# Side-chain choices in a minibinder against an Actinomycetes ATPase

The target is an ATPase from Actinomycetes, or possibly one domain of it.

Target sequence: MAPTSQPPQQDQTPPTKQKPESTTDQVYQIFIRATPEEIWNAIIQPEFSAKYFYGSRVETTAESGSPFRYLSPDGESLWGDETVIESDRPFRLVVGWRSLYDTELAAEPTSRVTWEIRRHDDSVSLLTVIHDHLGASPRTAEQVSGPGWMMVLSGLKTVLETGHGLTEPTS

Starting minibinder sequence: SDENLSPRERSLKLQNEFWKRLKEEAKANPEYKGVNMGMMMIITYEAMRDYKKEGGKLSIEDYVEKYGEKYAKLLLKLAKKFNQ

Here is the predicted structure of the unmutated complex.
């Protein structure tokens, strides 16, 4: 009796260098010593995104139907330019996602990122990030998977808990 | 061609051309193992800032051809810092 089996897979679409994750929803969860409002502000305010998201400056009012953008550090180039799909401050923000800095990624359809924030106790909140609608966006899925989202979320936690980013631009 | 672009279009083209150049280098050379989105963004932004300081003496394509290797080396240095 075999409790599990792993038959050989016939992969008709070769991955680049890593295991393909192009069709799988991605879910990341972290606990942060911060309130839901503090986490919300770190998601939507450029002074926070600059510290945890590769120097990017988020630009949004976070209202449903309004723009959700990431700009370069000097504000002159678009790294992402999408829309707020749903907004329930400070608990839930749903945005479109398309990476504009790479023409192959930009050619893929918009995917979806959901930021869910739940108070765990008086001091700690749970942040859940869900990146889905990636089925037609395999290059985007590969680009953001694993270390991509993990570095961003680790940076967000570190900024909120210490005031400093994990990865900051060098001079 | 570059002279007919709006500032925003010119910035996007520059961003895309450097990003493409660095991506091609990272694909071709296993020493770039572990390059991630953030490293690519940092180096691409530095290249864009440097191009802007030159005041457009070269077309975007000529600038990327002339200086692409410089920024690929900077990307490799950054990747080695984080990957051993």
């Amino acid at each position: 009796m075999a409790p599990t089996s792993q038959p050989p897979q016939q992969d008709q679409t070769p991955p680049t260098k890593q295991k393909p994750e192009s069709t799988t929803d991605q879910v990341y969860q972290i606990f942060i010593r911060a309130t839901p409002e503090e986490i919300w502000n770190a998601i939507i305010q450029p002074e926070f995104s600059a510290k945890y998201f590769y120097g990017s400056r988020v630009e949004t009012t976070a209202e449903s139907g309004s723009p959700f953008r990431y700009l370069s550090p000097d504000g002159e180039s678009l790294w992402g330019d999408e829309t707020v799909i749903e907004s329930d401050r400070p608990f839930r923000l749903v945005v479109g996602w398309r990476s504009l800095y790479d023409t192959e990624l930009a050619a893929e359809p918009t995917s979806r990122v959901t930021w869910e924030i739940r108070r765990h106790d008086d001091s700690v909140s749970l942040l859940t990030v869900i990146h889905d609608h990636l089925g037609a966006s395999p290059r985007t899925a590969e680009q953001v998977s694993g270390p991509g989202w993990m570095m961003v979320l680790s940076g967000l936690k570190t900024v909120l808990e210490t005031g400093h980013g994990l990865t900051e631009p060098t001079s | 061609s570059d002279e007919n672009l709006s500032p925003r279009e010119r910035s996007l083209k520059l961003q895309n051309e450097f990003w493409k150049r660095l991506k091609e280098e990272a694909k071709a050379n296993p020493e770039y193992k572990g390059v991630n989105m953030g490293m690519m963004m940092i180096i691409t932004y530095e290249a864009m800032r440097d191009y802007k300081k030159e005041g457009g003496k070269l077309s975007i394509e000529d600038y990327v051809e002339k200086y692409g290797e410089k920024y690929a080396k900077l990307l490799l240095k950054l990747a080695k810092k984080f990957n051993q």

All structures and outcomes here are computed rather than measured, and real binding may differ.

## The aromatic patch and its neighboring loops

Binder M41, in helix 2, rests against the target's aromatic Y54, W79 and Y101. What would you expect if M41→A were applied to the binder?

Result: Expect weaker binding. The candidate cannot be placed on the target with confidence, probably because alanine's lone methyl group leaves those rings uncovered. The starting design remains the running best.

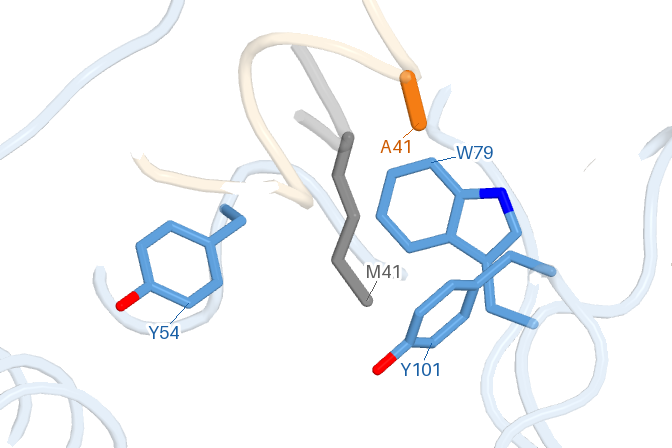
M41→A overlaid on the earlier design's pose, with the old side chain gray, the new one orange, and target Y54, W79 and Y101 blue. Throughout, dashed lines are the polar contacts of just the one model drawn; the discussion ignores those that don't recur across predictions.

In helix 1, binder W19 lies against target Y101 and D102 and hydrogen-bonds to D102. In helix 2, binder Y45 leans on target loop residues P73 and D74. Is W19→I + Y45→K worth synthesizing if the goal is tighter binding?

Result: No, it is predicted to bind worse. No reliable complex emerges. Losing broad aromatic surfaces is a plausible cause, though the blame cannot be divided between the mutations.

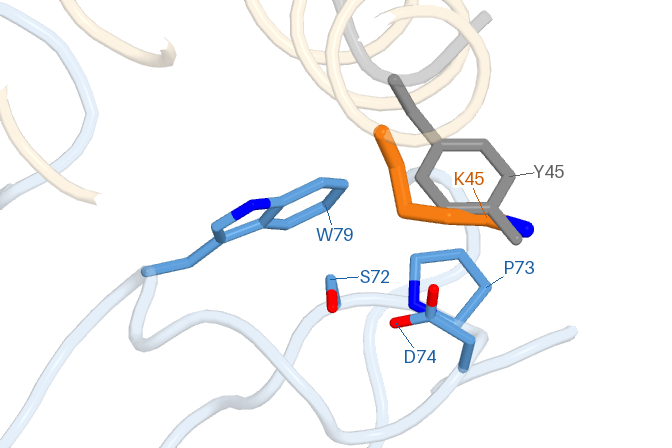
Y45→K beside target S72, P73, D74 and W79.

Does M41→F, which replaces the methionine lying against target Y54, W79 and Y101, make a better or a worse binder?

Result: A better binder, by prediction, and F41 is carried forward. Phenylalanine meets the same target residues, and its flat, rigid ring probably fits them more snugly than a flexible methionine. Elsewhere, binder S11 gains a hydrogen bond to target S77, while binder N16 loses its packing against target T103.

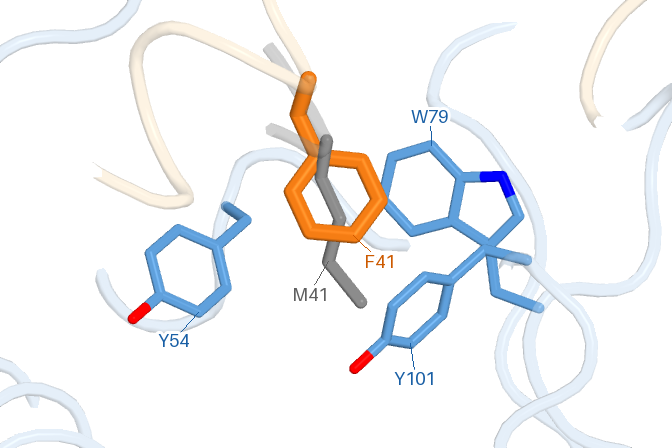
M41→F among target Y54, W79 and Y101.

Binder N16 now only grazes the target stretch from L100 to T103, while binder W19 still holds target Y101 and D102. Does N16→I + W19→F show enhanced predicted affinity over the running best?

Result: No, computed affinity is diminished, and the binder's placement becomes uncertain. Neither new side chain can donate a hydrogen bond, which may suit this partly polar surface poorly. Either mutation could be responsible.

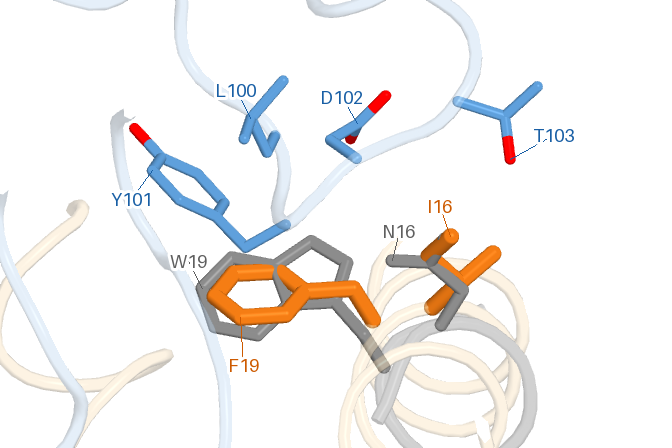
N16→I + W19→F next to target L100, Y101, D102 and T103.

## Around the target's aspartates

Binder R49, in helix 2, has no steady contact with the target. If the binder carried R49→L, would its modelled binding get stronger?

Result: Yes, it is predicted to strengthen, and L49 joins F41 in the running best. Leucine only brushes target D74. Binder S11 now nestles against target S77, trading its earlier hydrogen bond for a backbone one, and binder R8 comes near the like-charged target R69. These contacts do not readily explain the gain.

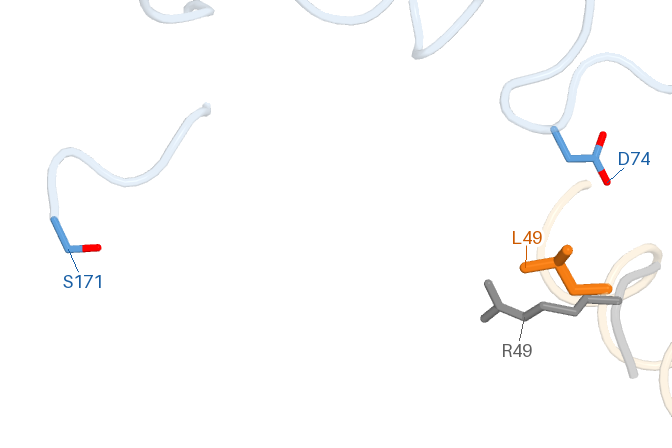
R49→L with target D74 and S171.

Binder W19 spreads over target Y101 and D102, with a hydrogen bond to the aspartate. If the running best acquired W19→M, which direction would predicted binding move?

Result: Sharply downward in the prediction, with no convincing bound arrangement. Methionine is hydrophobic but has neither tryptophan's broad face nor its ring NH, so greasiness alone seems insufficient here.

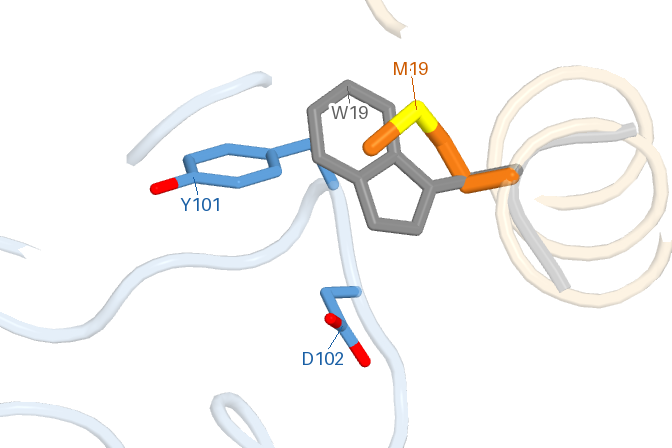
W19→M overlaid on the earlier design's pose, near target Y101 and D102.

Binder L12, in helix 1, touches target L100. Binder Y45 covers target P73 and D74 and now hydrogen-bonds to the D74 backbone. What would you expect from L12→E + Y45→R?

Result: Expect much weaker binding. E12 contacts target S77 and hydrogen-bonds to the backbone of target L78, leaving L100 behind. R45 keeps only target P73, and binder N16 loses its packing against target T103. The new polar contact apparently cannot repay these losses, though neither mutation is tested alone.

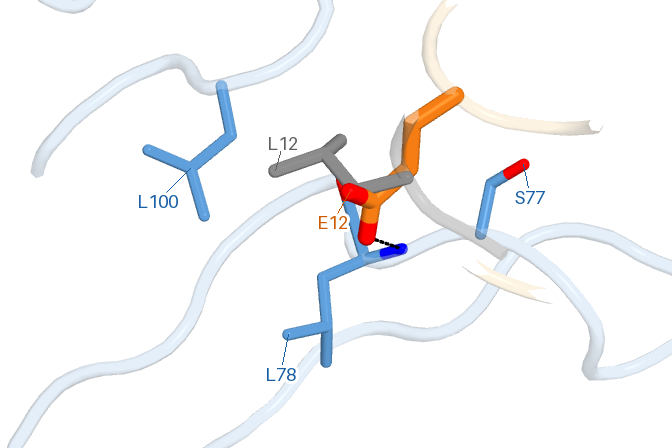
L12→E with target S77, L78 and L100.

In the running best, N16 hydrogen-bonds to the backbone of target L100 and touches target T103, while binder M48, in helix 2, skims target S77. Is N16→M + M48→L worth making for tighter binding?

Result: No, it is expected to bind far worse, and its position on the target is unresolved. Methionine cannot reproduce the amide's hydrogen bond, a possible explanation, but the change at position 48 may also contribute.

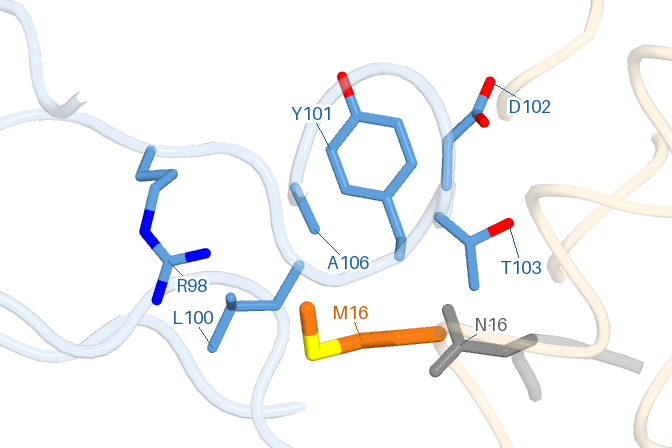
N16→M overlaid on the earlier design's pose, with target R98, L100, Y101, D102, T103 and A106.

Binder K52, in helix 2, forms a salt bridge with target E76. Does K52→N turn this into a better or a worse binder?

Result: A much worse binder, according to the prediction, which yields no dependable complex. Asparagine is shorter and neutral, suggesting that this acidic loop calls for lysine's positive charge, its reach, or both.

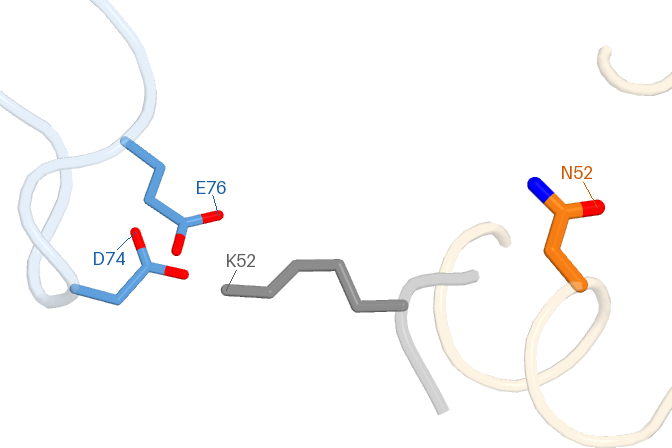
K52→N overlaid on the earlier design's pose, beside target D74 and E76.

W19→F now comes alone, replacing the tryptophan that meets target Y101 and hydrogen-bonds to target D102. Does this candidate show enhanced computed affinity over the running best?

Result: No, predicted affinity is greatly diminished, and the binder finds no clear seat. Phenylalanine is aromatic but smaller and without an NH. Together with the methionine result, this suggests that tryptophan's size, its hydrogen bond, or both matter here.

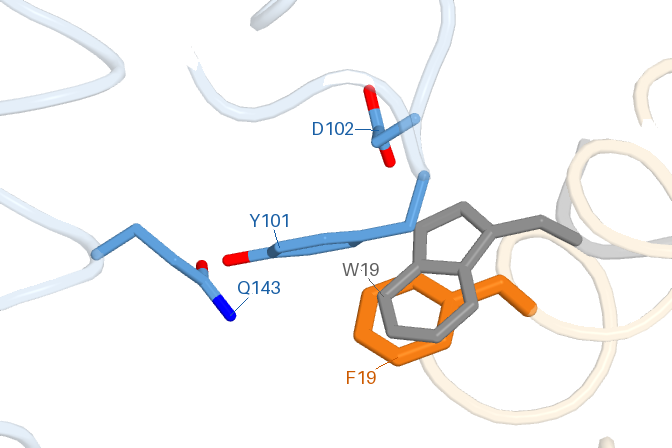
W19→F with target Y101, D102 and Q143.

## The proline loop and the rings nearby

Binder S11, in helix 1, sits against target E76 and S77, with a backbone hydrogen bond to S77. Binder Y45 holds P73 and D74 on the same target loop. With S11→H + Y45→S, would modelled binding get stronger?

Result: No, it is predicted to weaken greatly. H11 stays against both target residues and hydrogen-bonds to E76, but S45 makes only glancing contact with target P73 and W79. Losing the tyrosine ring is a plausible cause, though histidine may carry its own cost.

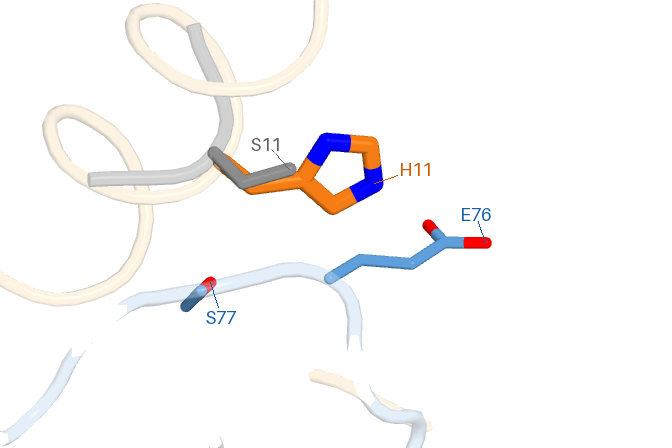
S11→H against target E76 and S77.

Suppose the running best acquires only Y45→L, replacing the tyrosine that lies along target P73 and D74 and bonds to the D74 backbone. Which way would predicted binding move?

Result: Steeply downward, as computed, with no trustworthy placement. Leucine offers hydrophobic bulk, but this loop probably prefers a flat ring against its proline and a hydroxyl for its backbone.

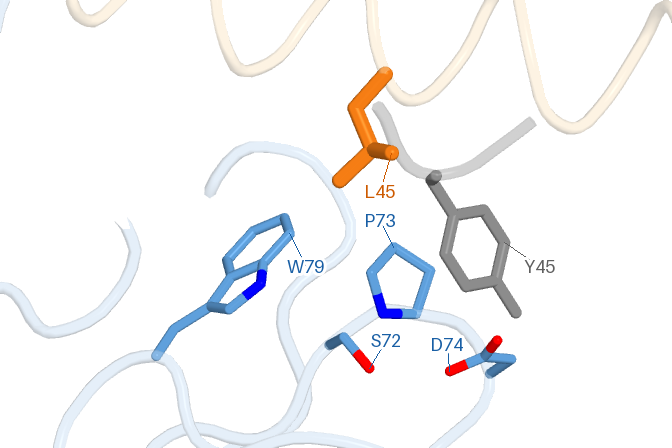
Y45→L near target S72, P73, D74 and W79.

Binder F41 sits among target Y54, W79 and Y101. What would you expect if F41→L were applied?

Result: Expect far weaker binding. The modelled complex is no longer well defined. Leucine keeps the position nonpolar, so the loss likely reflects its smaller, forked shape, which cannot present a flat face to the target's rings.

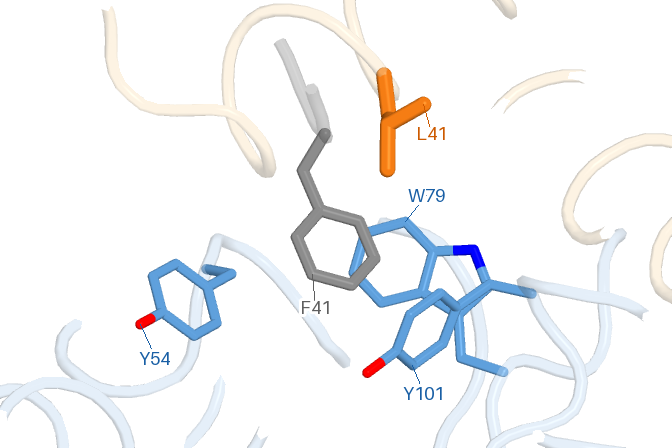
F41→L overlaid on the earlier design's pose, among target Y54, W79 and Y101.

Binder N16 meets target T103 and the L100 backbone, while binder F41 covers target Y54, W79 and Y101. Is N16→S + F41→A worth synthesizing for tighter binding?

Result: No, predicted binding is far worse, and no credible docking emerges. Alanine at position 41 already fares poorly against methionine, so lost packing is a likely contributor. Serine's share cannot be separated out.

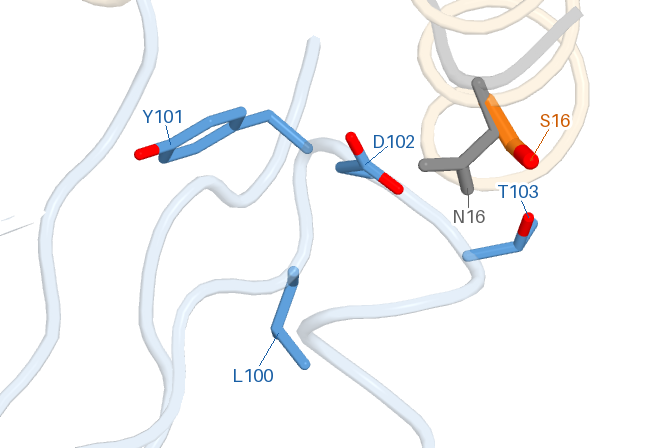
N16→S beside target L100, Y101, D102 and T103.

## The polar face of helix 1

Binder R8 touches target L71 and L78 and forms a salt bridge with target E59, while lying close to the positive target R69. Binder N16 bonds to the target's L100 backbone and touches T103. Does R8→Q + N16→Q make a better or a worse binder?

Result: A better binder in the prediction, and both mutations are carried forward. Q8 gives up arginine's contacts and rests against target E76. Q16 keeps asparagine's contacts and also reaches target Y101, while binder Q15 loses its hydrogen bond to target W79. Relief of charge repulsion, the longer amide's extra packing, or both could explain the gain.

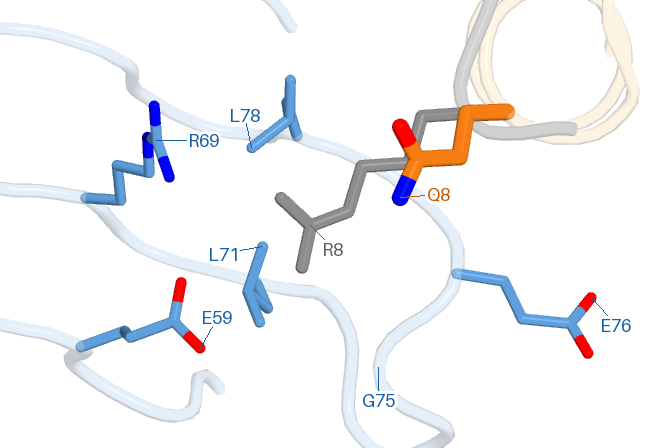
R8→Q with target E59, R69, L71, G75, E76 and L78.

Binder Q16 hydrogen-bonds to the backbone of target L100 and lies against target Y101 and T103. Does Q16→E show enhanced predicted affinity over the running best?

Result: No, modelled affinity is severely diminished, and the binding arrangement is in doubt. Glutamate has nearly glutamine's shape but cannot donate a hydrogen bond to a backbone carbonyl. Its negative charge may also be unwelcome near target D102.

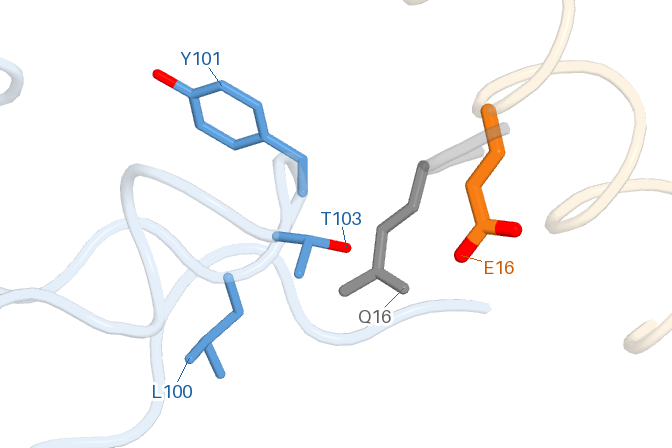
Q16→E next to target L100, Y101 and T103.

## Branched side chains at the aromatic patch

Binder F41 still contacts target Y54, W79 and Y101. If the binder carried F41→I, would its computed binding get stronger?

Result: No, it is expected to weaken. I41 touches the same rings. Binder Q15 regains its hydrogen bond to target W79, and binder Y45 adds contact with target S72 and a hydrogen bond to target D74, while binder S11 slips off target E76. Those additions apparently do not offset a poorer fit at position 41.

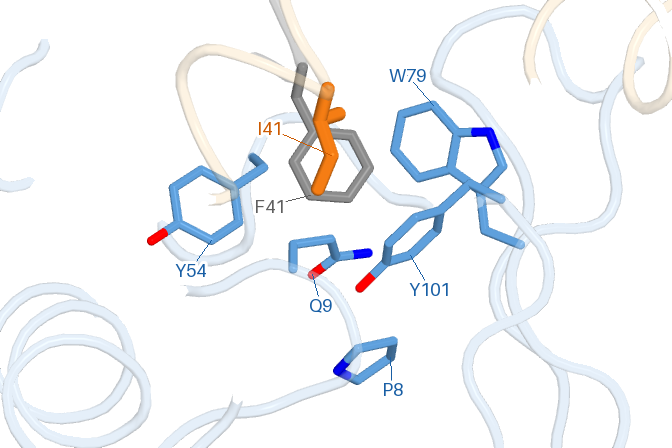
F41→I with target P8, Q9, Y54, W79 and Y101.

If the running best instead acquired F41→V, replacing that phenylalanine against target Y54, W79 and Y101, which direction would predicted binding move?

Result: Far downward, by prediction. V41 reaches the same rings, and the surrounding contacts shift just as with isoleucine, so the list of partners does not explain the larger drop. Valine is one carbon smaller and probably buries less of the patch.

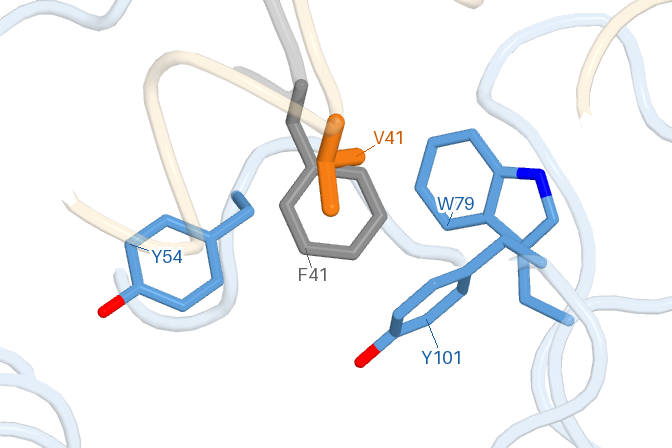
F41→V among target Y54, W79 and Y101.

## The whole interface

The best design overall carries R8→Q + N16→Q + M41→F + R49→L and is predicted to bind far better than the start, in a confidently modelled complex.

Final sequence: SDENLSPQERSLKLQQEFWKRLKEEAKANPEYKGVNMGMMFIITYEAMLDYKKEGGKLSIEDYVEKYGEKYAKLLLKLAKKFNQ

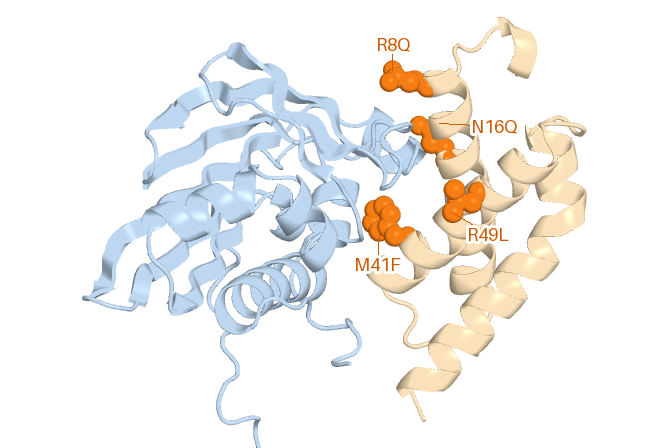
The final complex, with the target pale blue, the binder pale orange, and side chains that differ from the start as orange spheres.

The predictions favor a binder built around three aromatic positions. Phenylalanine at 41 suits target Y54, W79 and Y101 better than methionine, leucine, isoleucine, valine or alanine. Tryptophan at 19 covers target Y101 and bonds to target D102, and neither phenylalanine nor methionine replaces it. Tyrosine at 45 supplies a ring and a hydrogen bond to the target's P73 and D74 loop.

Around these, the predictions favor lysine at 52, which in the final complex pairs with target D74 and E76, and a neutral amide at 16 facing the target's L100 backbone. Glutamine at 8 is supported only together with glutamine at 16, and leucine at 49 helps for reasons the contacts leave unclear. Binder K23 forms salt bridges with target D102 and E104, and binder Q15 and M37 add packing at the aromatic patch, but none of these is varied.

The changes to avoid, on these predictions, are shrinking the aromatic anchors, swapping the lysine at 52 for a short neutral side chain, and putting an acid at 16.